# Substitutions in a nanobody designed against a bacterial HPt domain-containing protein

The target is an HPt domain-containing protein from bacteria.

Target sequence: MEAINNLRSLGDEGDDTFLREIITIYLEDTPLRIADLKKSFHDGDKALFTRSAHTIKGSSANVGSSRVRSIAEQIEQRSKVEPIAGLADLIKELDQAYAEASKRLASYQV

Starting nanobody, numbered sequentially rather than by an antibody scheme: QVQLVESGGGLVQPGRSLRLSCAASGYDLGLRYSAWYRQAPGKQRELVASIVRRDLTNYADSVKGRFTISRDNGKNTVYLQMNSLKPEDTAVYYCNVALNAYWGQGTQVTVSS

In silico complex, binder last:
């Protein structure tokens, strides 16, 4: 809730338009970054894999999707020190975490 | 590999203007969310301006009417036009894209007589 309150404080008092736009962008972008993560996993593209995890981590922090952020951080950190082929279970956990987060964040949209 | 390069900072007298630029490369972000933050010595980093989608902008109260955020999608670049600068605008200014995923190294703006 701290992250949502921080975003809300950036708009005019009583106007959640900016907050809703940020959440909308997160919900539009994050599936694309997860798709990049999965494609790069399949292709063995470590650079894109690590970058995709980094992006999901940062954007999830901004909107308060803490479980998504935590799993994305683990994916990013491990991808730097071990083969990405071993991270399939974390990717599955990330999918589940995002599905849960997207349901919660939808309550802030119109 | 994502890079953000800020430029346009410097030392200026009060009342003058500066234009900051942030050129992004290495990741197709579409510049859907771009922001400028600043951090003055001894203070926490604060949001100055943000732009989502092409035209929806938001500004800190302290800069409304003086600063303008804009972007050029063809150049993958976001700008901050800073007019009527005051000493309290002195800070390191940081570019941010992709909802806090990527940050520039910062450019110093100093407003002093």
């Amino acid at each position: 809730m701290e992250a949502i309150n921080n975003l809300r404080s950036l708009g005019d008092e009583g106007d959640d338009t900016f907050l809703r736009e940020i959440i909308t962008i997160y919900l539009e972008d994050t599936p694309l970054r997860i798709a990049d993560l999965k494609k790069s996993f399949h292709d063995g593209d470590k650079a894109l894999f690590t970058r995709s995890a980094h992006t999901i981590k940062g954007s999830s922090a901004n909107v308060g999707s803490s479980r998504v952020r935590s799993i994305a951080e683990q994916i990013e950190q491990r991808s730097k020190v071990e083969p990405i082929a071993g991270l399939a279970d974390l990717i599955k956990e990330l999918d589940q975490a995002y599905a849960e987060a997207s349901k919660r964040l939808a309550s802030y949209q119109v | 590999q994502v890079q953000l390069v800020e430029s346009g900072g410097g030392l200026v007298q009060p009342g003058r203007s500066l234009r900051l630029s942030c050129a992004a490369s290495g990741y197709d972000l579409g510049l859907r969310y771009s922001a400028w933050y600043r951090q003055a010595p001894g203070k926490q980093r604060e949001l100055v301006a943000s732009i989502v989608r092409r035209d929806l902008t938001n500004y800190a109260d302290s800069v409304k009417g003086r600063f303008t955020i804009s972007r050029d999608n063809g150049k993958n670049t976001v700008y901050l036009q800073m007019n009527s600068l005051k000493p309290e605008d002195t800070a390191v200014y940081y570019c941010n894209v992709a909802l806090n995923a990527y940050w520039g190294q910062g450019t110093q703006v100093t407003v002093s007589s």

All structures and binding effects described here are computed predictions that only experiments could confirm.

## 1. p.Leu29Trp and p.Leu99Ile

The binder's Leu29 (CDR1) and Leu99 (CDR3) have no assignable contacts, because the starting design cannot be placed reliably on the target. Replacing both leaves predicted binding essentially unchanged, and the starting sequence remains the working design. In the mutant, Trp29 lies against target Arg33, Arg51 and Thr55, and Ile99 meets Ser59 and Asn62, but these contacts bring no evident advantage.

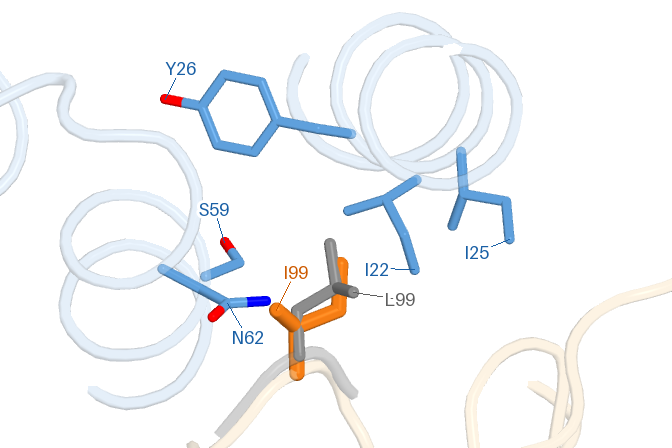
Binder p.Leu99Ile near target Ile22, Ile25, Tyr26, Ser59 and Asn62, with the old side chain in gray, the new one in orange and target residues in blue. Here and below, any dashes link polar atoms that lie close in one sampled model; the text follows the consensus of the predictions, so the two can differ.

## 2. p.Tyr27Leu and p.Val52Arg

Binder Tyr27 (CDR1) and Val52 (CDR2) likewise have no defined partners. One substitution removes an aromatic ring, and the other introduces a long, charged side chain. The mutant ranks worse and is discarded. Its position on the target is also uncertain, so contacts cannot explain the decline.

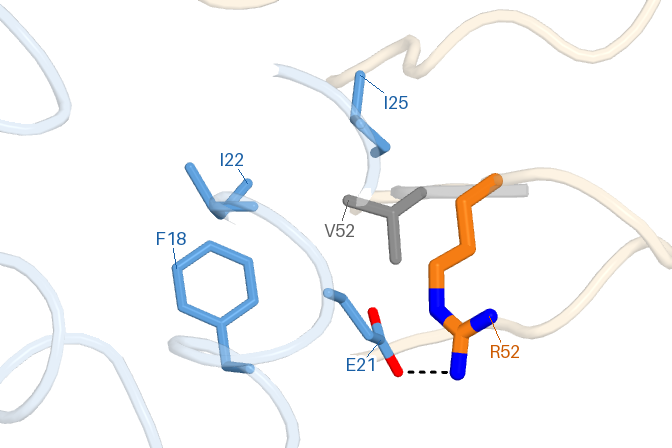
Binder p.Val52Arg with target Phe18, Glu21, Ile22 and Ile25.

## 3. p.Tyr102Trp

Binder Tyr102 in CDR3, still without established contacts, gives way to a larger aromatic residue. Predicted binding is improved, and this mutant becomes the working design. Trp102 rests against target Arg51 and His54 and forms a hydrogen bond with Thr55. Its broad indole ring probably anchors the loop by covering this helical surface while also offering a hydrogen bond donor.

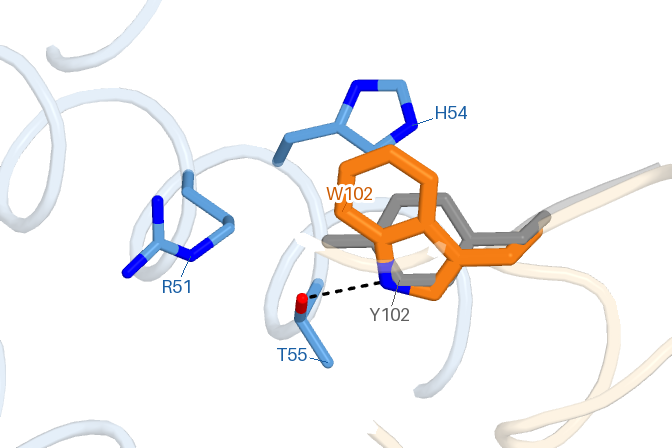
Binder p.Tyr102Trp beside target Arg51, His54 and Thr55.

## 4. p.Asn100Gly

Binder Asn100 in CDR3 only grazes target Asn62. With glycine in its place the design ranks better, and the substitution is carried forward alongside Trp102. Gly100 makes the same marginal contact, so the gain has no obvious source at the interface. Glycine may allow a backbone turn that seats the neighboring residues more comfortably.

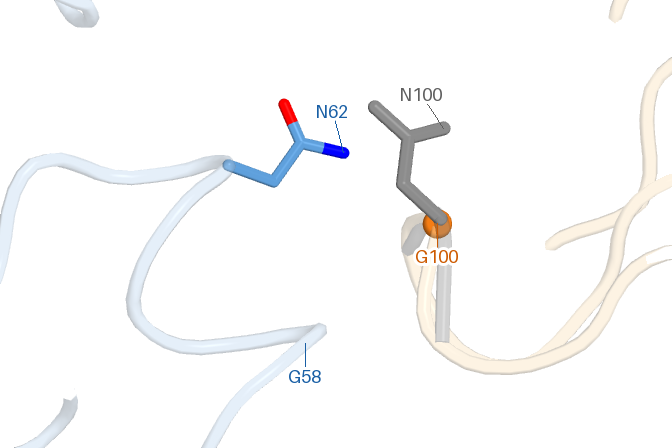
Binder p.Asn100Gly near target Gly58 and Asn62.

## 5. p.Asp28Ser and p.Tyr33Arg

In CDR1 of the binder, Asp28 has no persistent partner, while Tyr33 leans on target Ile22. Predicted binding is sharply reduced by the two substitutions, and neither is kept. The mutant no longer adopts a dependable binding mode. A charge beside nonpolar Ile22 is a plausible cause, although the effect of Ser28 cannot be separated.

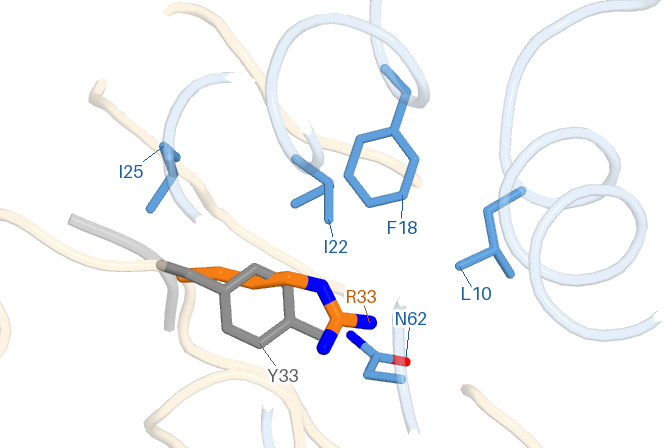
Binder p.Tyr33Arg with target Leu10, Phe18, Ile22, Ile25 and Asn62.

## 6. p.Trp102Tyr

Binder Trp102, which contacts target Arg51 and His54 and hydrogen bonds to Thr55, reverts to tyrosine, now with Gly100 present. The mutant ranks far worse, so tryptophan stays. Tyr102 retains the His54 contact and the bond to Thr55 but loses Arg51. The hydrogen bond alone appears insufficient, and the wider ring probably matters.

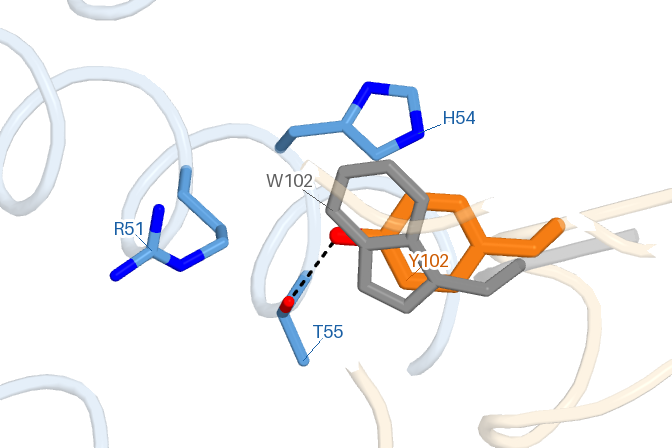
Binder p.Trp102Tyr alongside target Arg51, His54 and Thr55.

## 7. p.Leu99Tyr

The side chain of binder Leu99 nestles among target Ile22, Ile25, Tyr26 and Ser59, and its backbone hydrogen bonds to Asn62. Tyrosine here greatly reduces predicted binding and is rejected. No reliable arrangement of the complex emerges. This largely hydrophobic site may lack room for a rigid ring with a polar tip.

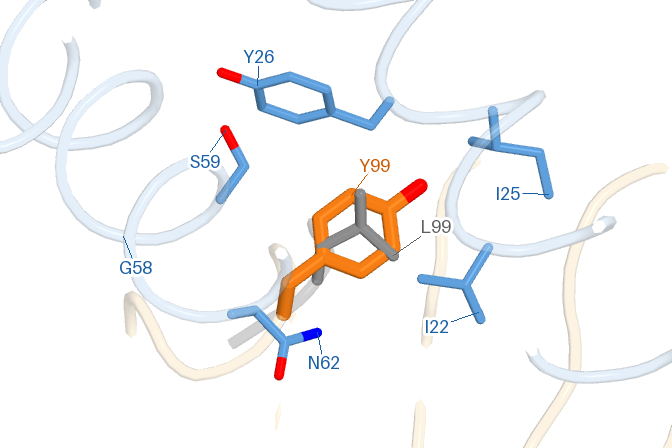
Binder p.Leu99Tyr with target Ile22, Ile25, Tyr26, Gly58, Ser59 and Asn62.

## 8. p.Leu29His and p.Tyr33Ile

Both substitutions fall in the binder's CDR1, where Leu29 touches target Arg33 and Tyr33 touches target Ile22. Together they rank worse than the working design and are dropped. His29 adds a hydrogen bond to target Arg33, and binder Ile33 reaches Ile25 as well as Ile22. However, binder Val52 and Leu99 lose target Ile25, and binder Arg53 loses Thr24. The local gains may come at the expense of the surrounding fit, with neither substitution individually accountable.

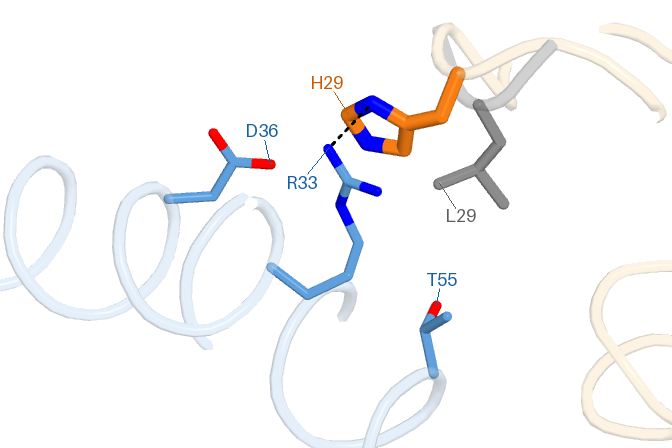
Binder p.Leu29His near target Arg33, Asp36 and Thr55.

## 9. p.Val52Phe

Binder Val52 in CDR2 sits against target Phe18, Glu21 and Ile25. Predicted binding is much reduced with phenylalanine, and valine is retained. The mutant cannot be positioned with any certainty. Because both residues are hydrophobic, size is the likelier problem: the ring may not fit where valine lies close to the target helix.

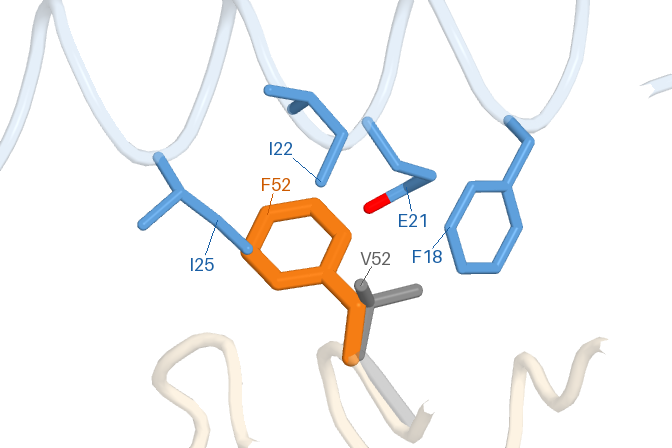
Binder p.Val52Phe, overlaid on the working design's pose, with target Phe18, Glu21, Ile22 and Ile25.

## 10. p.Tyr27Phe

This substitution removes only the hydroxyl of binder Tyr27, a CDR1 residue touching target Thr55. The mutant ranks far worse and is set aside. Its binding mode becomes uncertain, which the original contact does little to explain. The hydroxyl may support the loop's shape or suit the polar surroundings, but no hydrogen bond from it to the target is identified.

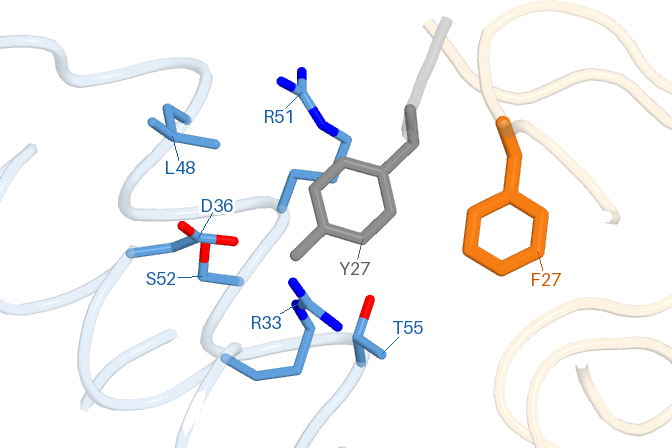
Binder p.Tyr27Phe with target Arg33, Asp36, Leu48, Arg51, Ser52 and Thr55.

## 11. p.Arg32Asn and p.Trp102Gln

Binder Arg32 (CDR1) forms salt bridges with target Glu28 and Asp29 and lies against Ile25, while binder Trp102 engages Arg51, His54 and Thr55. Exchanging both for neutral amides reduces predicted binding severely, and the working design stands. The mutant has no well-defined placement. Losing the positive charge, the aromatic surface or both could be responsible.

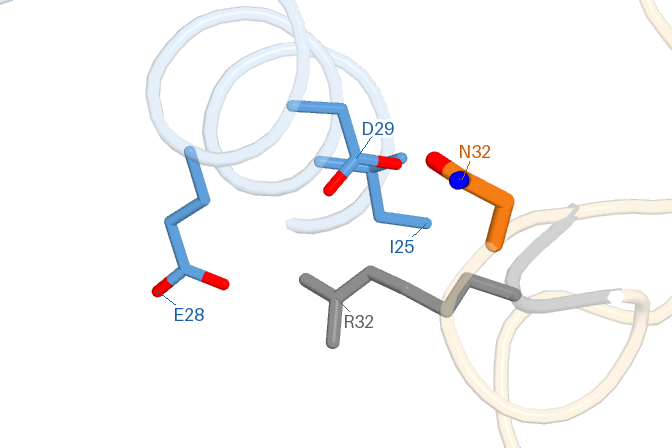
Binder p.Arg32Asn, superimposed on the working design's pose, with target Ile25, Glu28 and Asp29.

## 12. p.Arg32Ala and p.Gly100Asn

Binder Arg32, the partner of target Ile25, Glu28 and Asp29, is shortened to alanine, and binder Gly100, which skims Asn62, returns to asparagine. This combination ranks far worse and is not adopted. Ala32 forms no salt bridges and scarcely reaches Ile25, while Asn100 still only brushes Asn62. Binder Leu99 now rests against Asn62 but loses its backbone hydrogen bond to it. Binder Arg53 leaves target Thr24, and binder Leu56 gains Thr17. The missing charge probably contributes, but mutant 4 suggests that restoring Asn100 is itself costly.

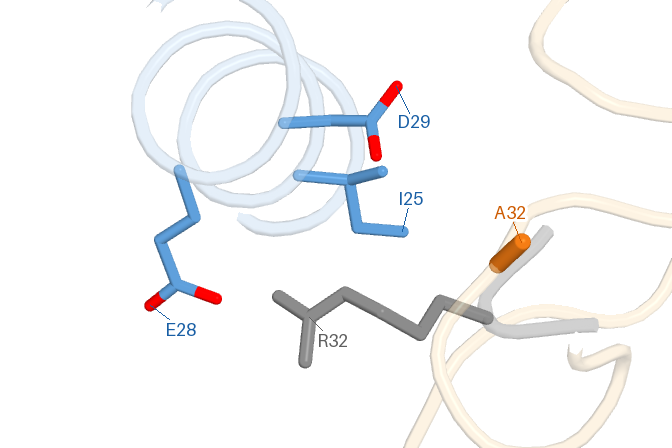
Binder p.Arg32Ala beside target Ile25, Glu28 and Asp29.

## 13. p.Leu99Arg

Arginine replaces binder Leu99 in the site lined by target Ile22, Ile25, Tyr26 and Ser59, next to Asn62. The result is a large reduction in predicted binding, so Leu99 remains. The complex again lacks a trustworthy geometry. Burying a charge among these residues is likely unfavorable, and arginine, like tyrosine, may also be too large.

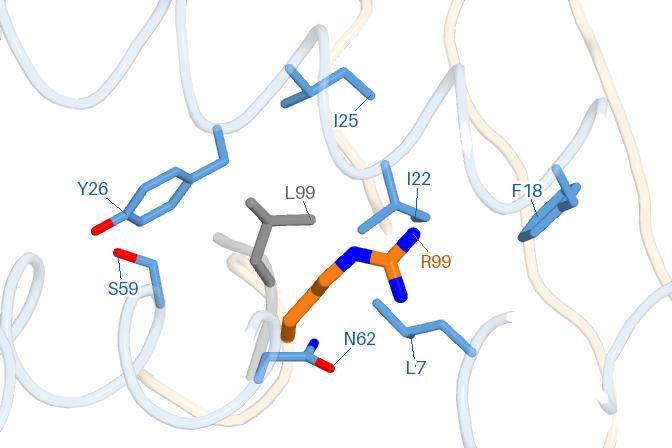
Binder p.Leu99Arg, laid over the working design's pose, with target Leu7, Phe18, Ile22, Ile25, Tyr26, Ser59 and Asn62.

## 14. p.Leu29Trp and p.Leu99Ile

The substitutions of mutant 1 recur in a binder that now carries Gly100 and Trp102. Here binder Leu29 touches target Arg33, and binder Leu99 contacts Ile22, Ile25, Tyr26 and Ser59, with a backbone hydrogen bond to Asn62. Predicted binding is improved, and both substitutions enter the working design.

Trp29 spans target Arg33, Arg51 and Thr55 and hydrogen bonds to Asp36, while Ile99 preserves all of leucine's contacts. Tryptophan suits such a site because its flat ring can lie against arginine side chains while its NH donates to a carboxylate. The new contacts point toward Trp29, although neither substitution is tested alone. The contrast with mutant 1 suggests that the pair helps only once CDR3 is well seated.

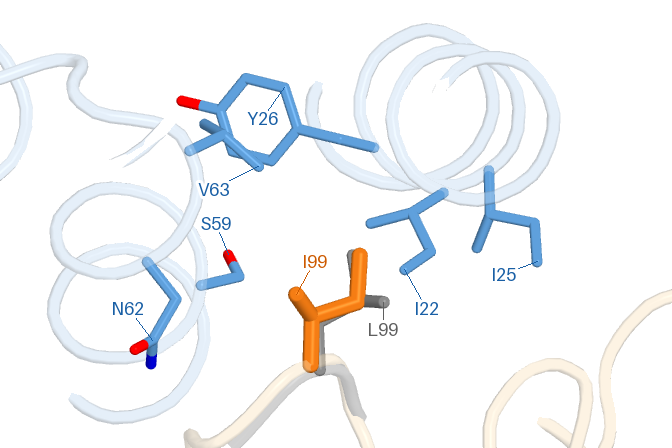
Binder p.Leu99Ile among target Ile22, Ile25, Tyr26, Ser59, Asn62 and Val63.

## 15. p.Trp102Tyr

The reversion at binder position 102 is repeated with Trp29 and Ile99 present, while Trp102 still engages target Arg51, His54 and Thr55. The mutant ranks far worse and is discarded. Tyr102 touches His54 and Thr55 and hydrogen bonds to both Thr55 and the Arg51 backbone, but it no longer lies against Arg51. Binder Arg32 also loses its close packing with target Asp29. As in mutant 6, hydrogen bonding seems a poor replacement for the indole's coverage.

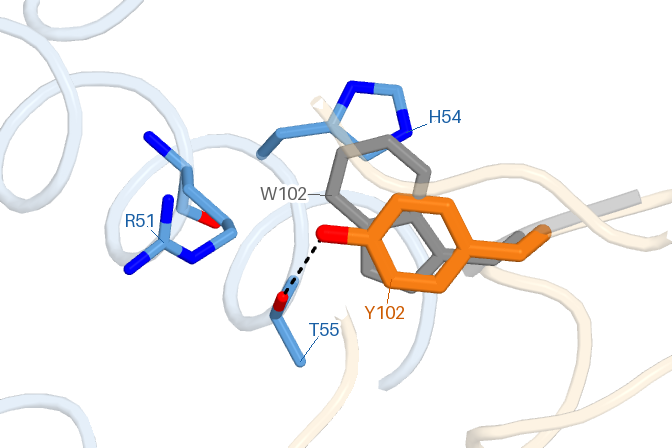
Binder p.Trp102Tyr next to target Arg51, His54 and Thr55.

## 16. p.Arg53Ser

Binder Arg53 in CDR2 forms salt bridges with target Glu21 and Glu28 and runs alongside Thr24 and Ile25. With serine, predicted binding is strongly reduced, and arginine is kept. Ser53 makes no lasting contact, presumably being too short to reach the helix, and it has no charge to offer the glutamates. Binder Tyr33 gains target Phe18, and binder Leu56 gains Thr17 and Glu21, but binder Arg32 and Ile99 lose packing with Asp29 and Ile25, respectively.

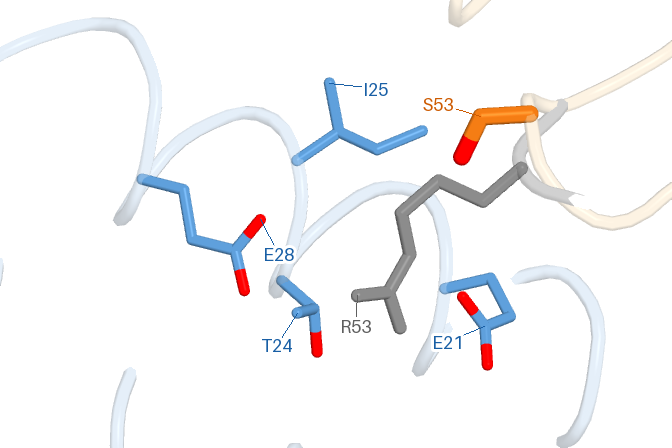
Binder p.Arg53Ser with target Glu21, Thr24, Ile25 and Glu28.

## 17. p.Asn58Lys

Binder Asn58 in CDR2 contacts target Leu10 and Phe18 and hydrogen bonds to the Leu10 backbone. Lysine leaves predicted binding about the same and is not carried forward. Lys58 maintains both contacts without the hydrogen bond and forms no salt bridge with nearby target Asp12. The bond therefore appears dispensable, perhaps because lysine's aliphatic stem serves comparably against these nonpolar residues.

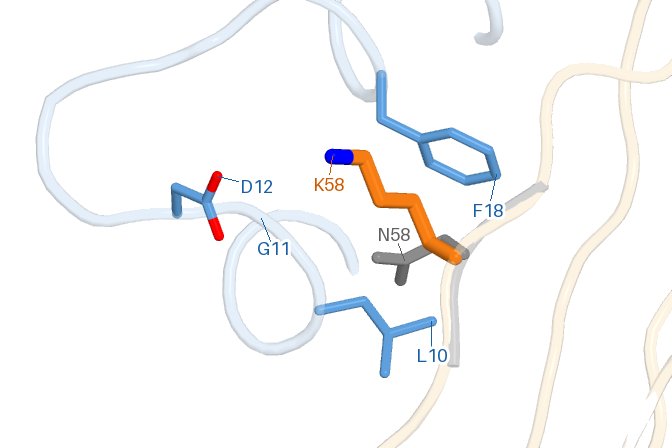
Binder p.Asn58Lys near target Leu10, Gly11, Asp12 and Phe18.

## 18. p.Arg32Lys

Binder Arg32 pairs with target Glu28 and Asp29 and lies close against the latter. Lysine conserves its charge. The mutant ranks worse, so the working design retains arginine. Lys32 keeps these interactions and adds Ile25, while binder Arg53 loses target Thr24. The contacts do not clearly explain the decline, although arginine's broad guanidinium group may hold neighboring carboxylates in a better geometry.

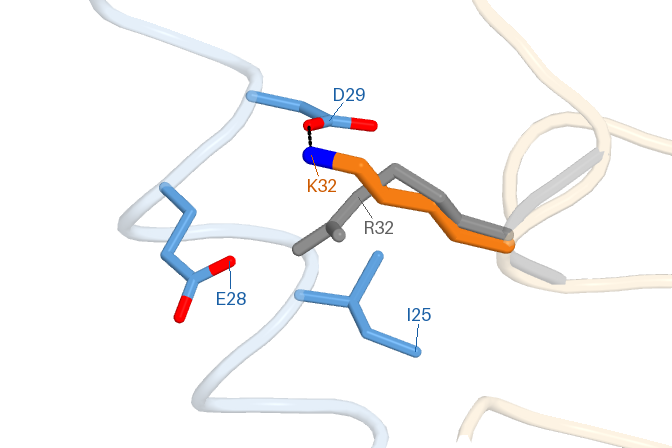
Binder p.Arg32Lys with target Ile25, Glu28 and Asp29.

## Final design and target preferences

The best design overall is mutant 14, which carries p.Leu29Trp, p.Leu99Ile, p.Asn100Gly and p.Tyr102Trp. It ranks far better than the starting nanobody and has a confidently predicted interface.

Final sequence: QVQLVESGGGLVQPGRSLRLSCAASGYDWGLRYSAWYRQAPGKQRELVASIVRRDLTNYADSVKGRFTISRDNGKNTVYLQMNSLKPEDTAVYYCNVAIGAWWGQGTQVTVSS

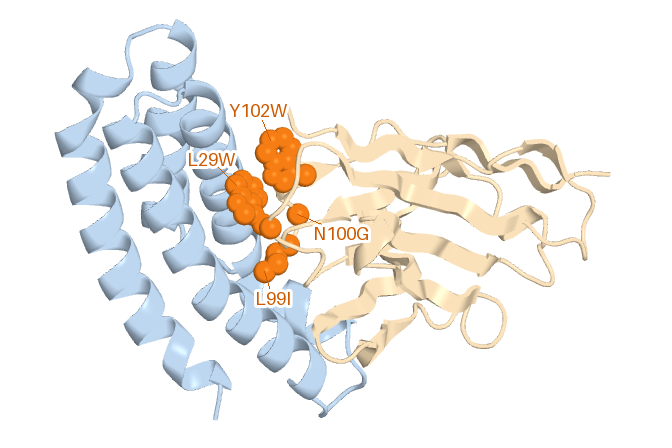
The whole final complex, with the target in pale blue, the binder in pale orange and side chains that differ from the start as orange spheres.

The predictions favor broad aromatic side chains against the target helix bearing Arg51, His54 and Thr55. Binder Trp102 has the clearest support, since tyrosine ranks worse in every background tested. Binder Trp29, introduced with Ile99, extends this coverage toward target Arg33 and Asp36. Binder Ala101 adds a backbone hydrogen bond to His54, and glycine is preferred to asparagine at position 100.

The target's hydrophobic surface around Phe18, Ile22, Ile25 and Tyr26 is predicted to suit compact aliphatic residues at binder positions 52 (valine) and 99 (isoleucine or leucine). Its acidic Glu21, Glu28 and Asp29 favor arginines at binder positions 32 and 53, and even lysine falls short at 32. At the edge, position 58 accepts asparagine or lysine, and framework Lys64 pairs with target Asp12.

The predictions argue against bulky or charged residues at binder positions 52 and 99, and against shortening either arginine. They also favor leaving binder Tyr27 and Tyr33 in place, although the role of the first is unexplained and the second is only ever changed alongside another residue.